Supplementary note: residue replacements in a helical minibinder against an archaeal polymerase beta-type nucleotidyltransferase domain

The surface covered by the binder is a mixed one: a greasy patch of leucine, valine, alanine, tyrosine and tryptophan side chains, bordered by many arginines and lysines. It belongs to the polymerase beta nucleotidyltransferase domain-containing protein from a Thermoprotei archaeon, of which the chain shown may be a single domain. The binder is a 94-residue helical minibinder. All structures and binding effects described here were computed from structure-based predictions; none was measured.

Target sequence: MSYRALEAVERLGRRALAVVLFGSCVYSPRRARDVDLLVIVDELRDLHEKVALEVEVSRSLRRELGRAVDVVVLDLESFKENLAVGTFLSGLVLGYRVLHDTIGVDELLEKLFSELAEEDYIYVKGRRWNLSAVARAKLRRRSASSNRELCEPSDV

Starting binder sequence: GLNFEFQGAPTQEEFIDFREEFMQGVMELMESGSNDKEDIEDIVTLEQAREYLESVKAFAQDLEENPGPGSDELLDHALIVIALLEQLLEELEQ

Predicted complex (target, then binder):
């Protein structure tokens, strides 16, 4: 999966700094219909390039996987801007899997989760959610365990 | 809705199956943006939420007392499910 995403990004003249799987493929792999993928690239010129990359990665992976692939492409600057409570990156507290990483994604997200853990509630689409308790649970477990065990479910 | 019945703490396989269905329902609820109690009830009833919360807490306690291969990951997953069940239960009790 990540190799195909890296290839697709390179075909359009950019470099993938990280590839992160999220959404139902992480929490409910047997029930998941779509693959949700975050691709962090070195640079984006404008919105047209962002969309072009999203479409190319999505098309390339759909061809490979035979499933719908929902791709979000951010450059590093935009990723760091989205490391704030209330952005879609807050939802990664429910689970994510790093498939490729050159920038320290786990460490960057831990800062976001630490901020999220200080809130009693946040609002997502007008609905109140207590993601702070989820963030506290995740931060507690991360200090005790290796994230590598979450990133590579393997068939033996 | 969910259709699990546990006799005390679930087995690891039972918890994994439960988590997959529960998390799918919660994610659909989050994505819908609905504030309706009925949409929560499509996932779990009040009595189911109470029973599932008790069962998953017992599962987490068993993992803490009897650690083994992969138990850290399962415990992380159980703590997340507990937090989400507590929120849904709070809303159902209003």
């Amino acid at each position: 999966m990540s190799y195909r995403a890296l290839e697709a990004v390179e075909r359009l003249g950019r470099r993938a700094l990280a590839v992160v799987l999220f959404g139902s493929c992480v929490y409910s792999p047997r029930r998941a219909r779509d693959v949700d993928l975050l691709v962090i690239v070195d640079e984006l010129r404008d919105l047209h390039e962002k969309v072009a990359l999203e479409v190319e990665v999505s098309r390339s992976l759909r061809r490979e996987l035979g499933r719908a692939v929902d791709v979000v492409v951010l450059d590093l600057e935009s990723f760091k801007e989205n490391l704030a409570v209330g952005t879609f990156l807050s939802g990664l507290v429910l689970g994510y899997r790093v498939l490729h990483d050159t920038i320290g994604v786990d460490e960057l997200l831990e800062k976001l989760f630490s901020e999220l853990a200080e809130e009693d509630y946040i609002y997502v689409k007008g609905r109140r959610w207590n993601l702070s308790a989820v963030a506290r649970a995740k931060l507690r477990r991360r200090s005790a365990s290796s994230n590598r065990e979450l990133c590579e479910p393997s068939d033996v | 809705g969910l259709n699990f019945e546990f006799q005390g703490a679930p087995t690891q396989e039972e918890f994994i199956d439960f988590r997959e269905e529960f998390m799918q329902g919660v994610m659909e609820l989050m994505e819908s943006g609905s504030n309706d109690k009925e949409d929560i009830e499509d996932i779990v009833t009040l009595e189911q939420a109470r029973e599932y919360l008790e069962s998953v807490k017992a599962f987490a306690q068993d993992l803490e007392e009897n650690p083994g291969p992969g138990s850290d990951e399962l415990l992380d997953h159980a703590l997340i499910v507990i937090a989400l069940l507590e929120q849904l239960l709070e809303e159902l009790e209003q």

In the starting model, two binder helices carried most of the interface. Helix 1 lay over target Y27, L94 and W129 through binder M23, V26, M27, L29 and M30, while binder D17 and E20 formed salt bridges with target R30. Helix 4 set binder I80, A83 and L84 against target L94, A133 and V134. Around that core, binder D72, D76 and E91 paired with target R141, K138 and R127, respectively, and binder Q87 hydrogen-bonded through its side chain to the backbone of target R128 and N130. Each candidate below was compared with the baseline, meaning the best design at that point.

The first candidate carried D to E at position 17, in helix 1. Annotation: probably a neutral change, by prediction. The aspartate had formed a salt bridge with target R30, and the glutamate kept it; binder E13 also gained one with the same arginine. Both side chains are acidic, which probably explains the similar result. The baseline stayed as it was.

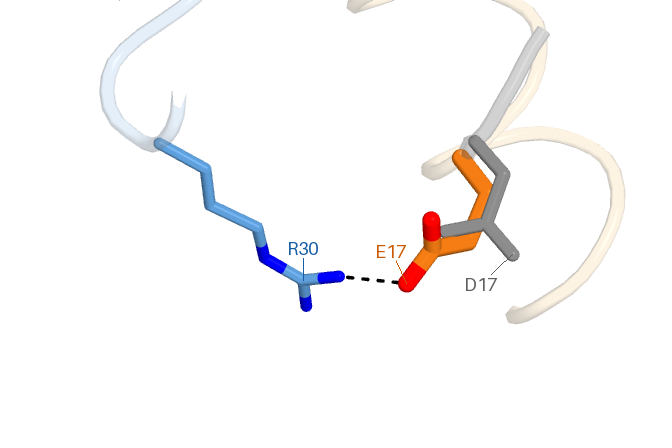
D to E at binder position 17, with target R30; the old side chain is gray, the new one orange and the target blue. Here and below, any dashes link polar atoms that lie close in one sampled model; the text counts only contacts that most of the models share.

The next candidate had L to A at position 79, in helix 4. On the matter of this replacement, binding was predicted to be unaffected. The leucine had packed against target R141, whereas the smaller alanine only grazed A137 and R141, and binder D76 lost its packing on R141. The leucine's contact was probably worth little. The baseline was kept.

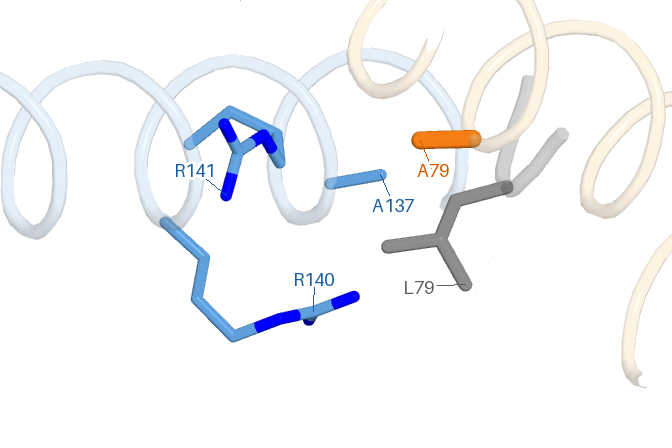
L to A at binder position 79, with target A137, R140 and R141.

E to V at position 31, at the helix 1 end of the interface, was classified as affinity-reducing, again by prediction. In the baseline, the backbone of E31 hydrogen-bonded to target K125. The valine model gave no reliable placement, so contacts could not be compared. Loss of a negative charge near a lysine may have contributed. The replacement was not carried forward.

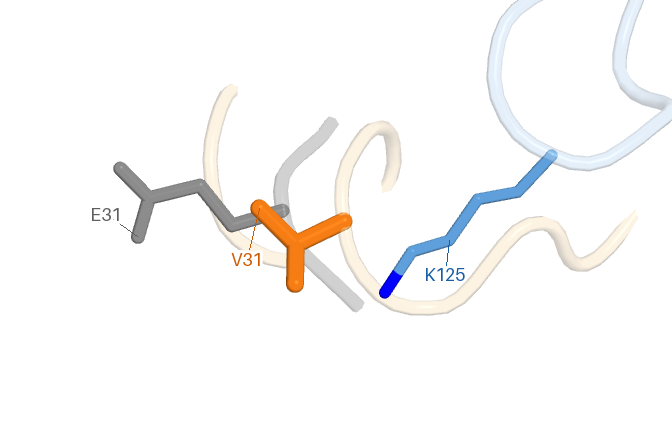
E to V at binder position 31, with target K125.

D to E at position 76, in helix 4, was predicted to render the binder more potent at binding the target than the baseline. The aspartate had formed a salt bridge with target K138 and packed on R141. The longer glutamate packed on both and formed salt bridges with both. Binder E73 also came to pack on R141, although binder L75 lost its contact there and A83 lost its packing on V134. The extra reach of glutamate between two basic residues probably helped. E76 entered the baseline.

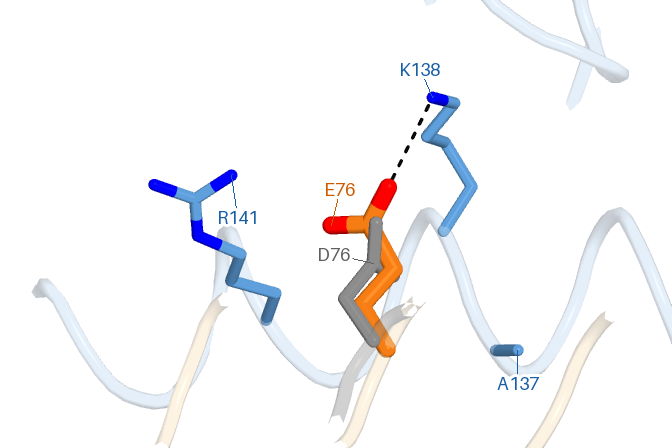
D to E at binder position 76, with target A137, K138 and R141.

E to D at position 20, in helix 1, was evaluated for its effect on binding, and the predicted call was unfavorable. The glutamate had formed a salt bridge with target R30, a side-chain hydrogen bond to the backbone of R30 and a backbone hydrogen bond to S28. The aspartate kept both hydrogen bonds but not the salt bridge. Elsewhere, binder R19 lost its packing on Y27 and E73 its packing on R141, while I16 gained contact with R30. The missing salt bridge is a likely reason for the loss. E20 was retained.

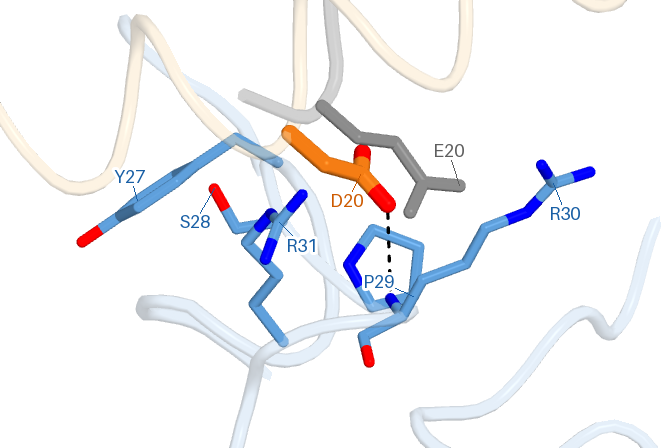
E to D at binder position 20, with target Y27, S28, P29, R30 and R31.

The following candidate placed F for N at position 35, in the loop after helix 1. Annotation: probably a worse binder, by prediction. The asparagine had packed on target R127; the phenylalanine packed on W129 instead. Meanwhile, the backbone hydrogen bond from binder S34 to R127, the side-chain hydrogen bond from Q87 to the backbone of R128 and the packing of L88 on W129 all disappeared. The bulky ring may have disturbed these neighbors. N35 stayed in the baseline.

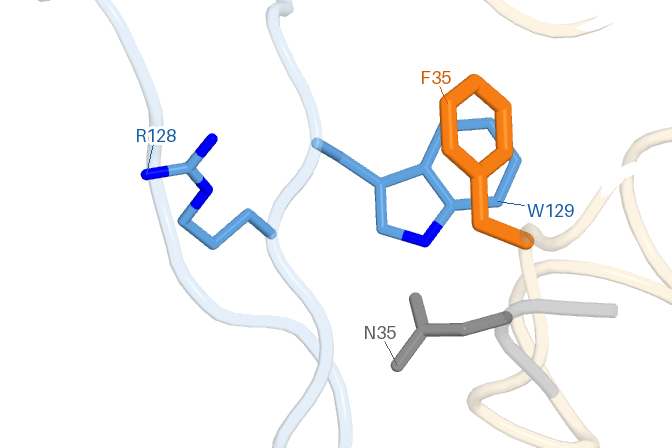
N to F at binder position 35, with the old binder laid onto the new pose and target R128 and W129 drawn.

On the matter of L to I at position 84, in helix 4, binding was predicted to suffer. The leucine had packed on target V134, but the isoleucine made only slight contact with L94 and V134. The two side chains are equally greasy and similar in size, so the difference in branching probably matters in this patch. L84 was kept.

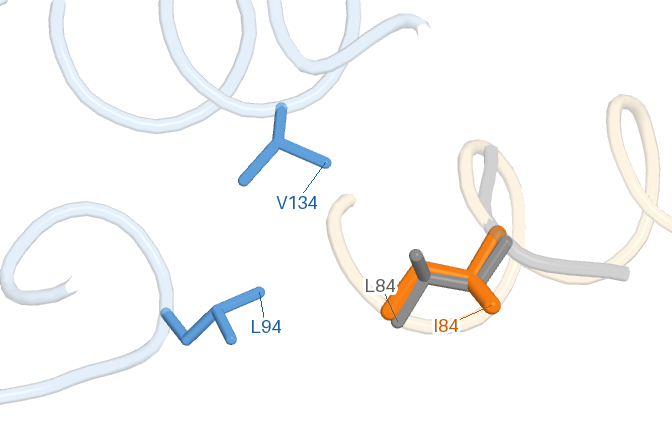
L to I at binder position 84, with target L94 and V134.

I to F at position 40, in helix 2, was classified as affinity-neutral, by prediction. The isoleucine had hardly met target R127, whereas the larger phenylalanine packed on it. The backbone hydrogen bond from binder S34 to the same arginine was lost, however, and the gain and loss may have offset each other. The baseline did not change.

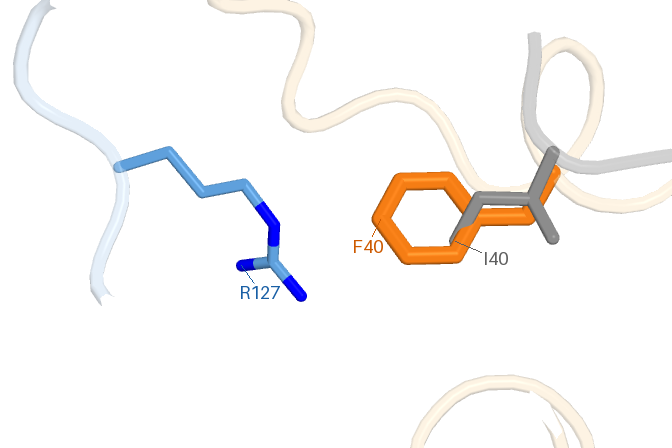
I to F at binder position 40, with target R127.

E to Y at position 73, in helix 4, was predicted to render the binder less potent at binding the target than the baseline. The glutamate had packed on target R141, while the tyrosine made no steady contact with the target. Removing a negative charge beside an arginine was probably unhelpful. E73 remained.

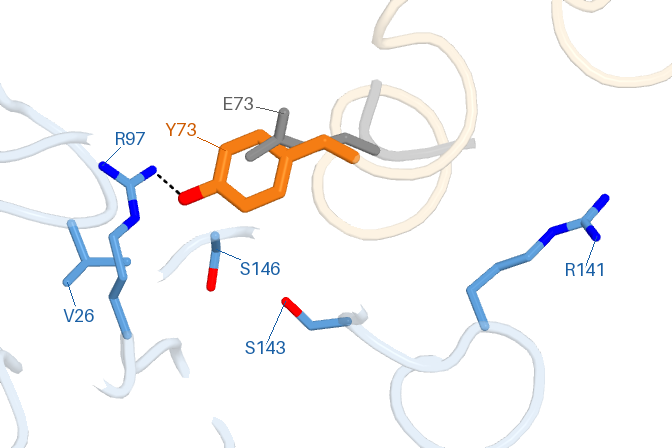
E to Y at binder position 73, with target V26, R97, R141, S143 and S146.

E to H at the same position, 73, was also evaluated, and the predicted call was strongly unfavorable. The histidine kept only marginal contact with target R141 where the glutamate had packed. Here too, the acidic charge was lost, which may account for the direction of the result. The contacts do not explain why histidine fared so much worse than the baseline. E73 remained again.

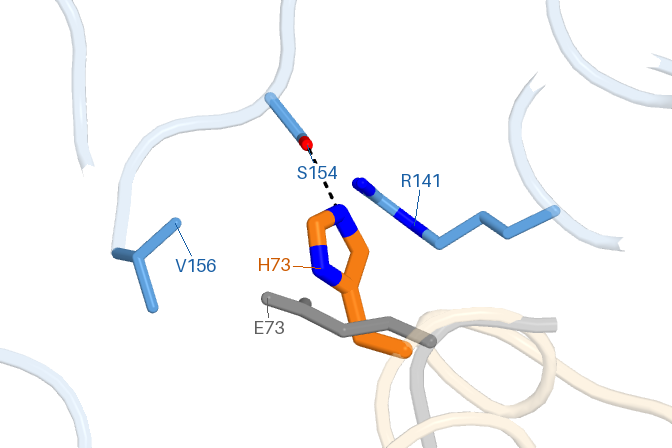
E to H at binder position 73, with target R141, S154 and V156.

The next candidate had L to F at position 88, in helix 4. Annotation: probably a better binder, by prediction. Both side chains packed on target W129. Nearby, binder Q87 lost its side-chain hydrogen bond to the backbone of R128 and its packing on W129, while A83 regained contact with V134. A flat aromatic ring may suit a tryptophan better than leucine does. F88 joined E76 in the baseline.

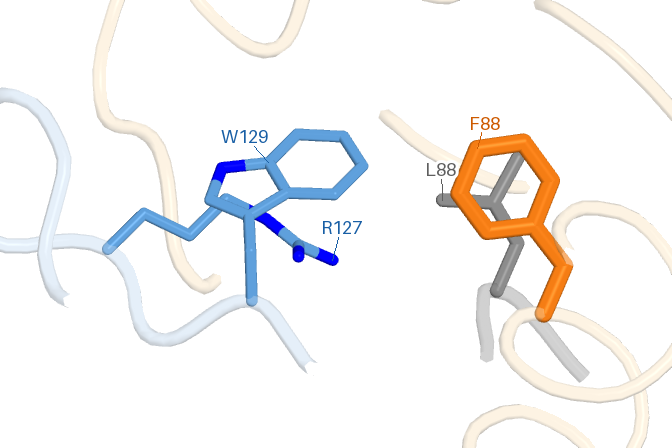
L to F at binder position 88, with target R127 and W129.

E to D at position 20 was then tested again, now beside F88. On the matter of this replacement, binding was predicted to improve. In this baseline, E20 was modelled with its backbone hydrogen bond to target S28 and packing on S28 and P29, but without the earlier salt bridge with R30. The aspartate kept the backbone bond and packed on Y27. Binder Q24 and M27 gained contacts with S24, and M27 also with G23; the salt bridge between binder E64 and R140 and the contact between A83 and V134 were lost. With no salt bridge to R30 at stake, the shorter acid probably cost less than before. D20 entered the baseline.

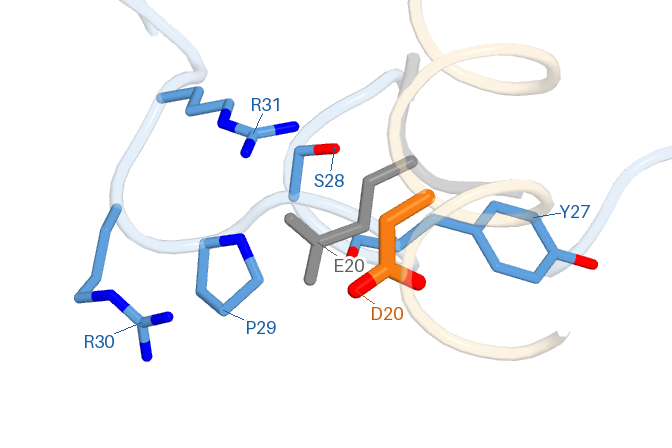
E to D at binder position 20, with target Y27, S28, P29, R30 and R31.

I to L at position 80, in helix 4, was classified as strongly affinity-reducing, by prediction. The isoleucine had packed on target V134; the leucine touched Y27 and L94 as well. Yet the whole pose shifted: binder R19 and D20 lost their packing on Y27, and M23 its packing on L94, while E13 and I16 gained contacts with R30 and I16 also met V156. The change in side-chain shape may have disturbed the fit of helix 1, outweighing the local gain. I80 was retained.

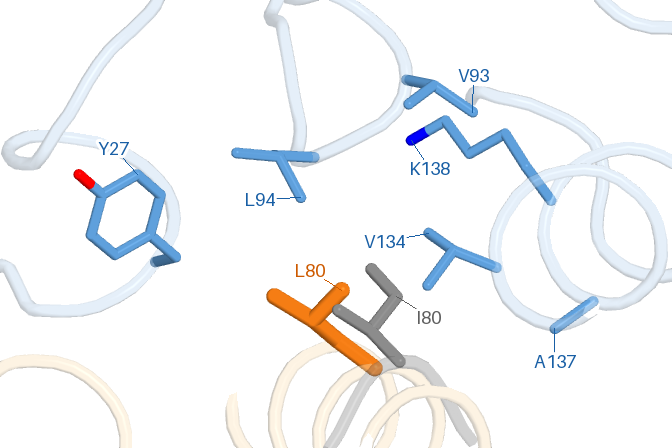
I to L at binder position 80, with target Y27, V93, L94, V134, A137 and K138.

L to W at position 79 was predicted to render the binder less potent at binding the target than the baseline. The leucine had only brushed target A137 and R140, whereas the tryptophan packed on R140, and binder A83 regained V134. These added contacts do not explain the poorer result; the bulk of the new side chain may have carried a cost that they do not show. L79 was kept.

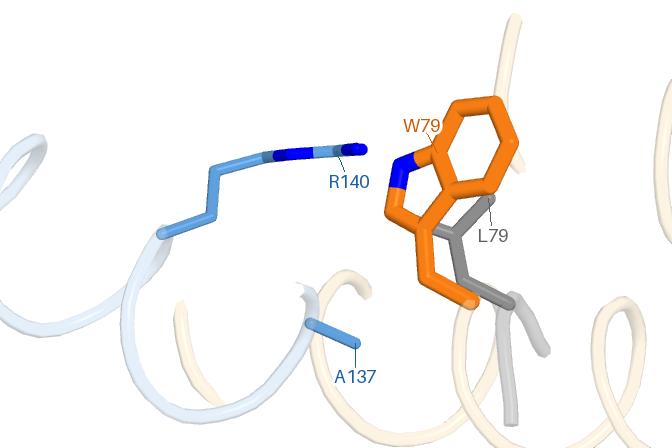
L to W at binder position 79, with target A137 and R140.

F to W at position 88 was evaluated for its effect on binding, and the predicted call was strongly unfavorable. The phenylalanine had packed on target W129, but the larger tryptophan scarcely met it. Binder D17 and D20 gained polar contacts with R30, while D20 lost Y27, Q24 lost S24 and M27 lost G23. Both side chains are aromatic, so excess size is the likelier problem. F88 stayed.

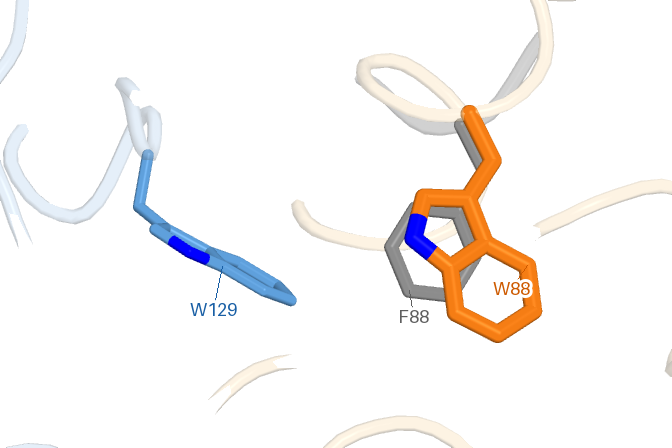
F to W at binder position 88, with target W129.

The next candidate carried L for Q at position 87, in helix 4. Annotation: probably a much worse binder, by prediction. The glutamine had packed on target N130 and hydrogen-bonded through its side chain to that residue's backbone; the leucine made only faint contact with W129 and N130. Binder N35 and D36 gained contacts with R128, W129 and R127, but Q24, V26 and L29 lost theirs with S24, W129 and R127. Leucine cannot replace the side-chain hydrogen bond, a probable reason for the decline. Q87 was retained.

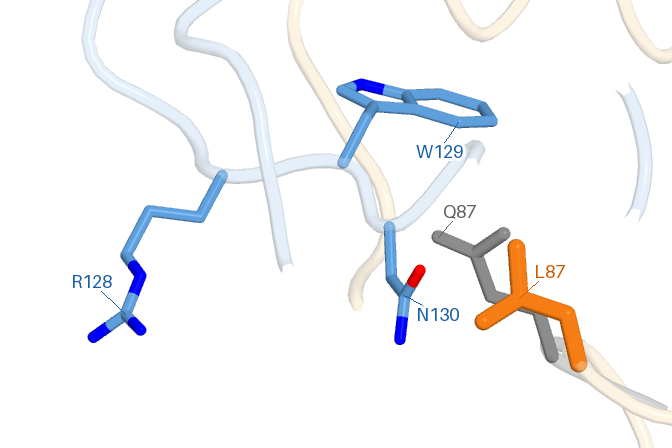
Q to L at binder position 87, with target R128, W129 and N130.

On the matter of N to D at position 35, binding was predicted to be unaffected. The asparagine had packed on target R127 and hydrogen-bonded through its side chain to the backbone of G126. The aspartate lost that bond and barely reached R127. Its negative charge near an arginine may have compensated. The baseline kept N35.

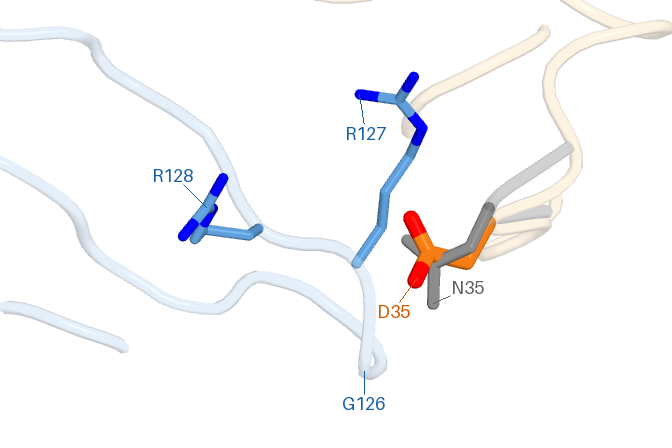
N to D at binder position 35, with target G126, R127 and R128.

The best design overall therefore combined E76, F88 and D20, and was predicted to bind far better than the starting design.

Final binder sequence: GLNFEFQGAPTQEEFIDFRDEFMQGVMELMESGSNDKEDIEDIVTLEQAREYLESVKAFAQDLEENPGPGSDELLEHALIVIALLEQFLEELEQ

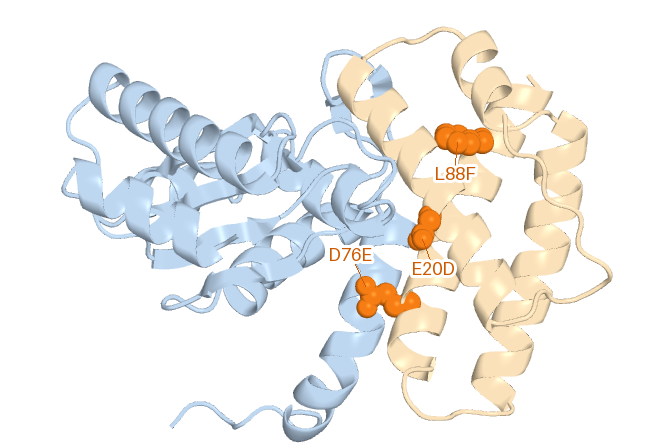
The whole final complex, with the target pale blue, the binder pale orange and the side chains that differ from the start shown as orange spheres.

Taken together, the predictions favor a binder that fills the greasy patch closely and surrounds it with acidic side chains. On helix 1, M23, M27 and M30 covered target Y27, L94 and W129 in the final model, and V26 also packed on W129; none of these four was varied. On helix 4, the patch favored leucine at 84 over isoleucine, but isoleucine at 80 over leucine, so greasy side chains of similar size should not be treated as interchangeable. Position 88, facing W129, favored phenylalanine over both the smaller leucine and the larger tryptophan.

Near the basic rim, glutamate was favored at 76, where it could reach both K138 and R141, and at 73 over tyrosine and histidine. Either acid served at 17. At 20 the preference depended on context: glutamate was favored beside L88, aspartate beside F88. Position 31 favored glutamate over valine, though the reason remains unclear. Position 87 favored a polar side chain able to hydrogen-bond to the backbone of N130, and the one greasy substitute tried there was predicted to be costly. Position 35 tolerated asparagine or aspartate but not phenylalanine. Positions 40 and 79 offered little: phenylalanine at 40 and alanine at 79 changed nothing appreciable, and tryptophan at 79 was unfavorable. The predictions thus advise against removing acids beside the arginines and lysines, against burying bulk where the fit is already close, and against judging a replacement by its new contacts alone.